The target was a MerR family DNA-binding transcriptional regulator.

Target sequence: MRIGEFAVRAGVSPRALRYYEQQGLLAARREANGYRAYEESDLRLVAEIRDLLAAGFTLEDTRPFVACLRAGHDSGAVCPDSVTVARRRLAEIDGEIRTLLTRRAEISAQLARACGGCAPGPAGRRPFDEGITR

Starting antibody Fv: VH: EVKLQQSGAELARPGTSVKLSCKASGYTFVVYNIQWIKQRPGQGLEWIGAVDTGTGSTRFSQKFKGKATLTADKSSSTAYMQLSSLSSEDSAVYFCARSRSGFFRGFLIDFIYWGQGTSVTVSA VL: DIVMTQSQKFMSTSIGDRVSITCKASQNIELLLAWYQQKPGQSPKLLIYSASNRHTGVPDRFIGSESGTDFTLTISNMQSEDLADYFCQQGYSNLWAFGAGTKLELK

Modelled complex:
């Protein structure tokens, strides 16, 4: 596949594909005429990068996942370097959750002081379990 | 635009095999997995297994190991399930469904797109 | 393996009622739970993902919630088109599991 067709099927711009190549995440084969050629299997590498970026991983973070897929594994997540990156991202998310819970508690406490239990009750309470975490 | 078209109803005798197909269109076949689900009349949904359409790797529910064989043909964008050694307990509707491959498979909206189902009837 | 238990196989209800369908996971699955609707002769349709998020086009009368390993699908103001089978499904492991289903019927 040439870069234009590949970009459409991969759901990314040709500029993004060139950038991924510059970063060593993709390796386009050169045809005899000098044009970049991509294999259908490369679509899976781009899909992995897109999914990881959407989850808040950096482009550099995607490298061990892509390398894992290139090594012939059927998941980018099974390799040790990928596990290390995933654990770090999970720890970052856990920290964000703790920060949000603290912010929620601070606002709740201020509301209790200002109102003595007259918190604005929505007409519709959350169904079934008020303890549902978000 | 995304469509999973399943093959027609099957009538089979005990001890034989049947091969069901699920033809995908409207998306890049090798980027998504195909899942297979069994539903007996009046009963719930049972997950059979999945094929990774890019690598050919398969996973199975323990109950269906040895019963089902899953394959995928990239050139026709078609997934197949073969059921072997048929018995009356294999009489059911069988669905295929699309799921993501890669890091997030099974974590997000996986089962939006389902095939219409294929009825398999096993009778003596 | 993760087992999903829907203890009520049938539920009788009336148009306009509030009905709640429950599903229990055998272990912690965090929020990785989906709800499906299936009408006779049709494929399942996704209603709720990640325990509480409505899929595109699903009416806001469908409400998903959770407490620990207990999950609930609530239909506020039941409509005639809501008479169907409802299934929960865990998305936590690569070995997916469905609940046995709950059928809503008119009284």
């Amino acid at each position: 596949m040439r870069i234009g067709e590949f970009a459409v099927r991969a759901g990314v711009s040709p500029r993004a594909l060139r950038y991924y190549e510059q970063q060593g995440l993709l390796a386009a084969r050169r045809e005899a005429n000098g044009y970049r050629a991509y294999e259908e299997s490369d679509l899976r590498l781009v899909a992995e990068i897109r999914d990881l970026l959407a989850a808040g991983f950096t482009l550099e973070d995607t490298r061990p996942f892509v390398a894992c897929l290139r090594a012939g594994h059927d998941s980018g997540a099974v390799c040790p370097d990928s596990v290390t990156v995933a654990r770090r991202r999970l720890a970052e998310i856990d920290g964000e959750i703790r920060t949000l819970l603290t912010r929620r508690a601070e606002i709740s406490a201020q509301l209790a002081r200002a109102c003595g239990g007259c918190a604005p009750g929505p007409a519709g309470r959350r169904p079934f379990d008020e303890g549902i975490t978000r | 635009e995304v469509k999973l078209q399943q093959s027609g109803a099957e009538l089979a005798r005990p001890g034989t095999s049947v091969k069901l197909s699920c033809k995908a269109s409207g998306y890049t076949f090798v980027v998504y997995n195909i899942q297979w689900i069994k539903q007996r009349p009046g009963q719930g949904l049972e997950w059979i297994g999945a094929v990774d359409t890019g690598t050919g790797s398969t996973r199975f529910s323990q109950k269906f190991k040895g019963k089902a064989t899953l394959t995928a043909d990239k050139s026709s964008s078609t997934a197949y399930m073969q059921l072997s050694s048929l018995s009356s307990e294999d009489s059911a509707v069988y669905f295929c469904a699309r799921s993501r491959s890669g890091f997030f498979r099974g974590f997000l909206i996986d089962f939006i797109y389902w095939g219409q189902g294929t009825s398999v009837t096993v009778s003596a | 393996d993760i087992v999903m238990t829907q203890s009520q196989k049938f539920m009788s209800t009336s148009i306009g009622d509030r009905v709640s369908i429950t599903c229990k996971a055998s272990q912690n699955i965090e929020l990785l739970l989906a709800w499906y609707q299936q009408k006779p002769g049709q494929s399942p349709k996704l209603l709720i993902y990640s325990a509480s998020n409505r899929h595109t086009g699903v009416p806001d009368r469908f409400i998903g919630s959770e407490s620990g390993t207990d999950f609930t699908l609530t239909i506020s103001n039941m409509q005639s088109e809501d008479l169907a089978d409802y299934f929960c499904q865990q998305g936590y492991s690569n070995l997916w599991a469905f609940g046995a289903g709950t059928k809503l019927e008119l009284k």

All structures and binding outcomes here were computed, not measured.

The first step was heavy T28->D + heavy F103->M (numbering is sequential along each chain). In predicted binding, this variant was impaired. Heavy T28, in CDR-H1, had hydrogen-bonded to the backbone of target R9. Heavy F103, in CDR-H3, had nestled against target L52, F57, F65 and A77, with a backbone hydrogen bond to E48. The variant could not be placed reliably, so its contacts were unknown. Flexible methionine may have filled that hydrophobic patch less well than a ring, but either change could have been responsible. The starting design remained the parent.

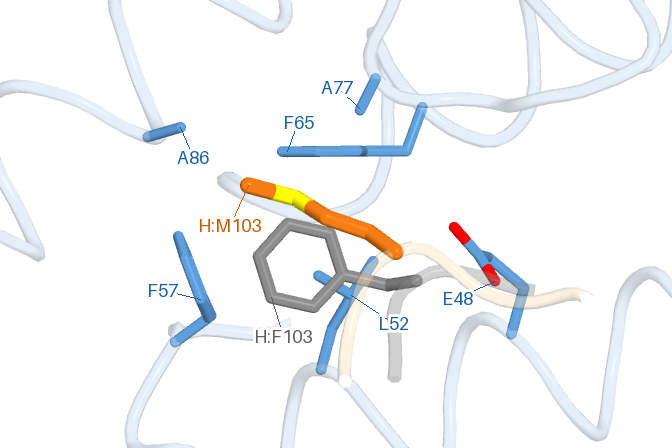
Heavy F103->M beside target E48, L52, F57 and F65, with the old side chain gray, the new one orange and target residues blue. Here and below, any dashes link polar atoms that lie close in one sampled model; the text goes by what most predictions agree on, which may be fewer bonds.

With heavy V30->I + heavy T55->Y, the binder was predicted to hold the target more firmly. Heavy I30 lay against target E40, as valine had. In CDR-H2, heavy T55 had only grazed target R44 and D74, whereas tyrosine rested on R44, G72, H73 and D74 and hydrogen-bonded to the backbones of L69 and H73. The pose shifted, and light E66 gained a salt bridge to target R125. A large ring with a polar tip plausibly suited a surface with exposed backbone, although the tyrosine was not tested alone. Both changes entered the parent.

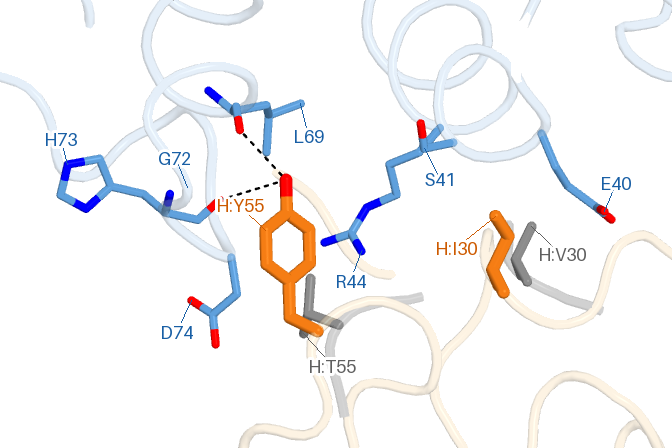
Heavy T55->Y and heavy V30->I with target E40, R44, L69, G72, H73 and D74.

The binder with heavy I30->H + heavy R100->F was expected to underperform the parent by a wide margin. Heavy R100, in CDR-H3, had lain along target D51 and formed a salt bridge with it, while heavy I30 had touched target E40. No dependable pose emerged. Phenylalanine cannot pair with a carboxylate as arginine does, which suggested one cause, though the histidine may also have cost something. Neither change was kept.

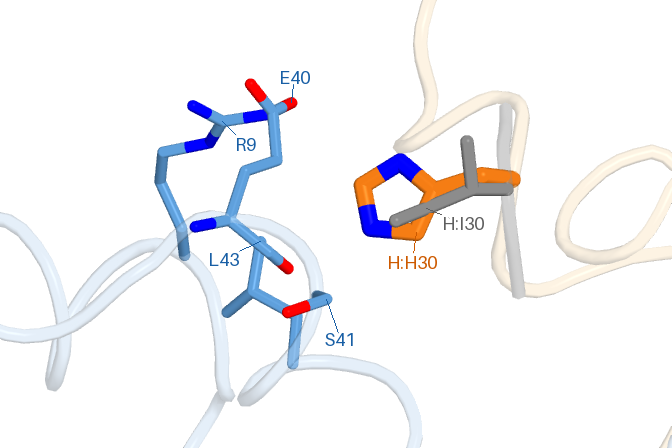
Heavy I30->H, laid onto the parent's pose, near target R9, E40, S41 and L43.

Introducing heavy T28->F + heavy R100->N + heavy F104->R gave a steep decline in predicted binding. In the parent, heavy T28 had leaned on target L43, heavy R100 had paired with target D51, and heavy F104 had covered target D51 and A55. The variant's placement was uncertain. Arginine at heavy 104 apparently could not make up for a lost charge at 100, a lost ring at 104 and added bulk at 28. The parent stood.

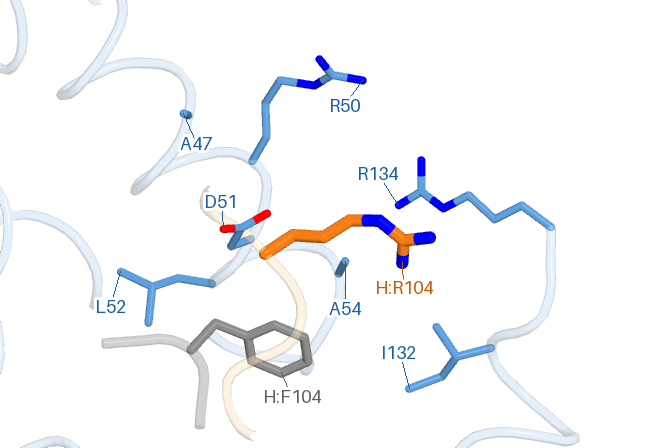
Heavy F104->R, superimposed on the parent's pose, near target A47, R50, D51, L52 and A54.

Against the target, heavy N33->E + heavy Y55->T made for a worse binder in the prediction. Heavy position 33 had no stable target contact with either side chain. Back at heavy 55, threonine merely brushed target R44 and D74, the tyrosine's hydrogen bonds disappeared, and the pose moved. This supported the inference that the tyrosine mattered, and the variant was dropped.

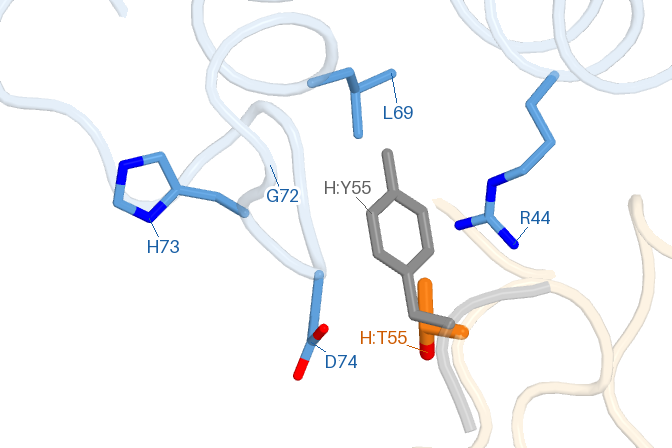
Heavy Y55->T with target R44, L69, G72, H73 and D74.

The heavy V31->W + heavy G102->K variant was, in computed binding, severely impaired. Heavy V31 had fitted against target L43 and A47, and heavy G102 had skimmed target R44 and E48. Both were small residues close to a helix, so larger replacements may have crowded it, but there was no trustworthy pose to confirm this. The parent was retained.

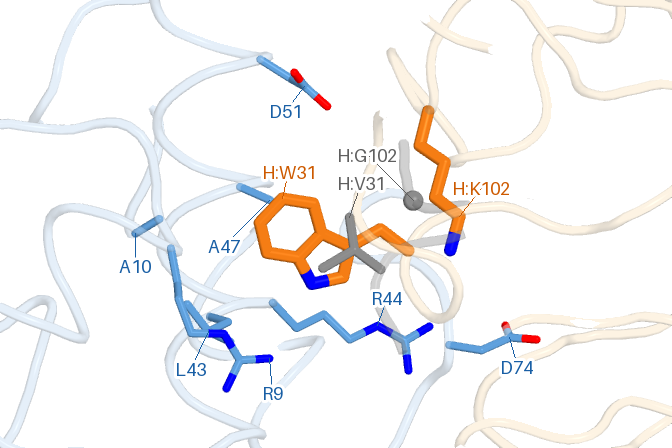
Heavy V31->W and heavy G102->K with target R9, L43, R44, A47, D51 and D74.

With heavy I30->T + light N53->T, the binder was modelled as holding the target far less firmly. Heavy I30 had rested on target E40, whereas light N53, in CDR-L2, had made no lasting contact. The new complex was too uncertain to read. Suspicion fell on heavy position 30, where threonine resembled the tolerated valine in shape but added a polar hydroxyl. Both changes were discarded.

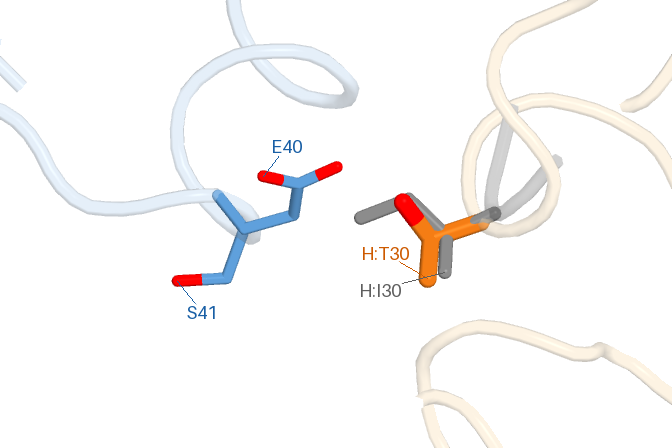
Heavy I30->T beside target E40 and S41.

The binder with heavy T53->S + heavy F111->E + heavy I112->T was predicted to outbind the parent. None of these positions, 53 in CDR-H2 and the others in CDR-H3, touched the target consistently before or after. The pose shifted: heavy I30 gained a backbone hydrogen bond to target R44, heavy V31 left target L43, and light E66 lost its bridge to target R125. These contacts did not clearly explain the gain, which may have come from altered loop shape. All three changes were carried forward.

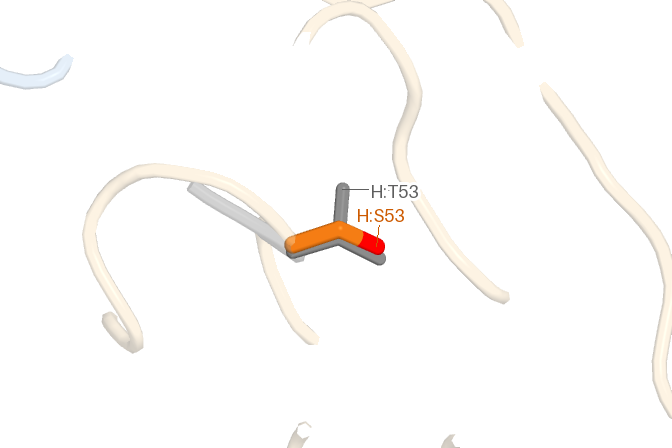
Heavy T53->S, with no target residue near enough to draw.

Introducing heavy N33->E + heavy F107->L brought an improvement in predicted binding. Neither position engaged the target steadily in either form, so the effect was presumably indirect. Heavy T28 regained its hydrogen bond to the backbone of target R9, heavy V31 returned to target L43, and heavy S101 formed a hydrogen bond to target R44. Meanwhile, heavy F103 moved off target L52 and F57. Heavy N33->E had now appeared in both a loss and a gain, a reminder that one member of a pair cannot be judged from the pair's result. This variant became the parent.

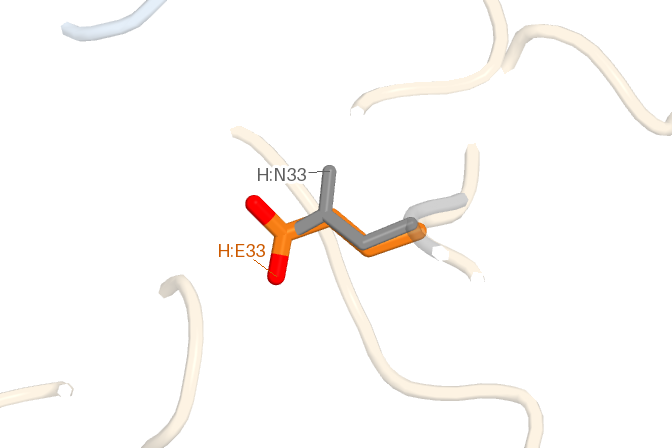
Heavy N33->E, with no target residue within drawing range.

Against the target, heavy V31->W + heavy Y55->V made for a much worse predicted binder. Heavy V31 had sat against target L43, R44 and A47, and heavy Y55 had spanned target R44, L69 and the G72 to D74 loop. No reliable arrangement was found. Valine lacked the tyrosine's reach and hydroxyl, and tryptophan at heavy 31 again accompanied a large loss, so both may have contributed. Neither was kept.

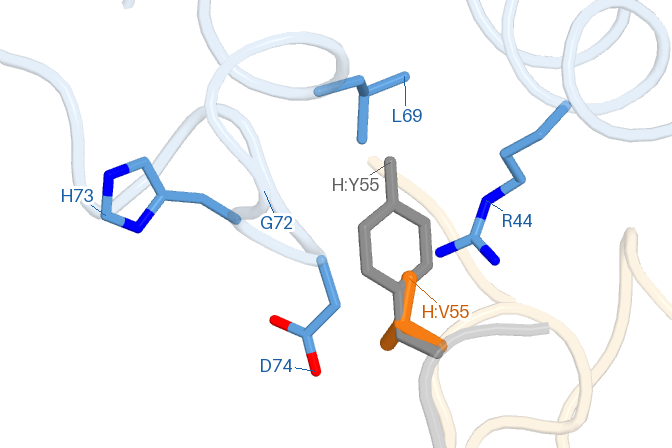
Heavy Y55->V, overlaid on the parent's pose, with target R44, L69, G72, H73 and D74.

In modelled binding, the heavy I30->M + heavy R100->Q + heavy G102->R variant was greatly impaired. Heavy I30 had contacted target E40, L43 and R44, heavy R100 had bridged to target D51, and heavy G102 had lightly met target R44, E48, D74 and S75. With the new pose unresolved, removal of the bridging charge and crowding at the glycine were plausible but unproven causes. The parent stayed.

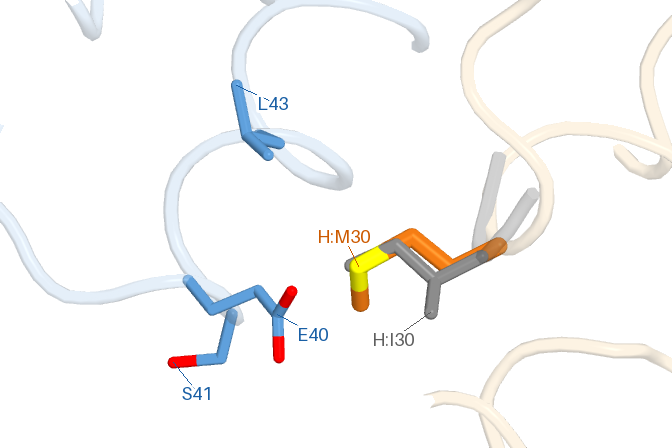
Heavy I30->M, placed on the parent's pose, beside target E40, S41 and L43.

With light N53->T + light H55->A, the binder was expected to hold the target about as firmly as before. Neither CDR-L2 position made persistent contact, before or after. Tolerance of light N53->T here pointed further toward heavy I30->T as the source of the earlier loss, although the parent had since changed. This step was not adopted.

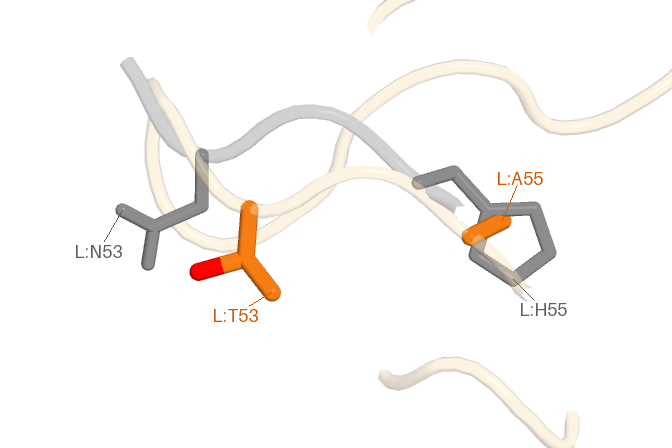
Light N53->T and light H55->A, with no target residue close enough to show.

The binder with heavy D110->K + light N53->T + light H55->A roughly matched the parent in predicted binding. This step differed from the previous one only by a charge reversal in CDR-H3, which therefore appeared neutral. That fitted the absence of stable target contacts at all three positions. The parent was left as it was.

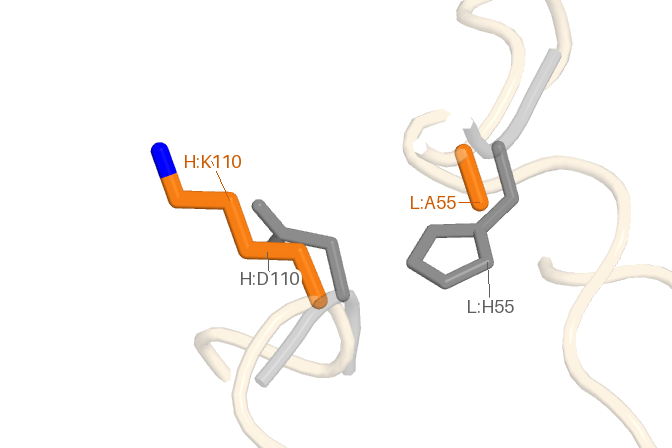
Heavy D110->K and light H55->A, with no target residue near enough to appear.

Introducing heavy Y55->E + heavy R100->H gave a large decline in computed binding. Heavy E55 still touched target R44 and D74, but gave up the tyrosine's other contacts and set a negative charge beside D74. Heavy H100 no longer held target D51. Heavy I30 and S101 also lost their hydrogen bonds to target R44. Heavy F103 recovered target L52 and F57, and heavy D52 escaped the like charge of target D74, but these did not compensate. Repulsion and the missing salt bridge probably both mattered, and the changes were rejected.

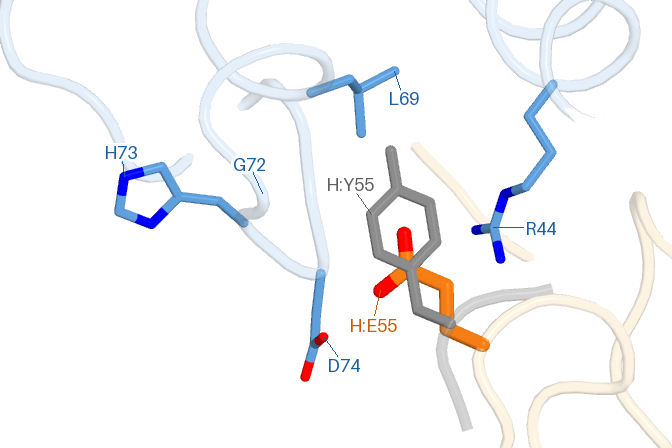
Heavy Y55->E with target R44, L69, G72, H73 and D74.

The best design overall carried V30->I + N33->E + T53->S + T55->Y + F107->L + F111->E + I112->T, all in the heavy chain. It was predicted to bind far better than the start, with a confidently modelled interface.

Final sequence: VH: EVKLQQSGAELARPGTSVKLSCKASGYTFIVYEIQWIKQRPGQGLEWIGAVDSGYGSTRFSQKFKGKATLTADKSSSTAYMQLSSLSSEDSAVYFCARSRSGFFRGLLIDETYWGQGTSVTVSA VL: DIVMTQSQKFMSTSIGDRVSITCKASQNIELLLAWYQQKPGQSPKLLIYSASNRHTGVPDRFIGSESGTDFTLTISNMQSEDLADYFCQQGYSNLWAFGAGTKLELK

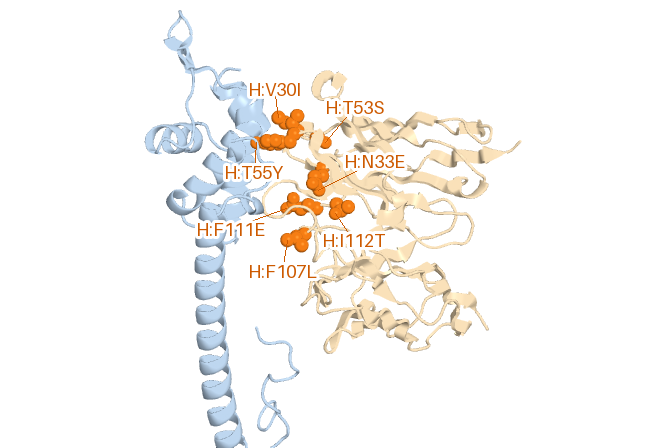
The whole final complex, with the target pale blue, the binder pale orange and side chains that differ from the start as orange spheres.

The predictions favored an interface carried by the heavy CDRs. In CDR-H1, they favored T28 for hydrogen bonding to target R9, and modest aliphatic side chains, I30 and V31, against the target helix from E40 to A47. In CDR-H2, they favored acidic D52 opposite target R44, tyrosine at 55 across the target loop, and the hydroxyl of S57 at target D74. In CDR-H3, they favored arginines at 100 and 105 for target D51 and D74, S101 for target R44, glycine at 102, and aromatic F103 and F104 on hydrophobic surfaces around target F65 and L52. Several of these residues were never varied, and gains also came from loop positions outside the interface.

The changes to avoid, each seen only in combination, were polar residues at heavy 30, bulk at heavy 31 or 102, a small or acidic residue at heavy 55, loss of arginine at heavy 100, and loss of the rings at heavy 103 and 104.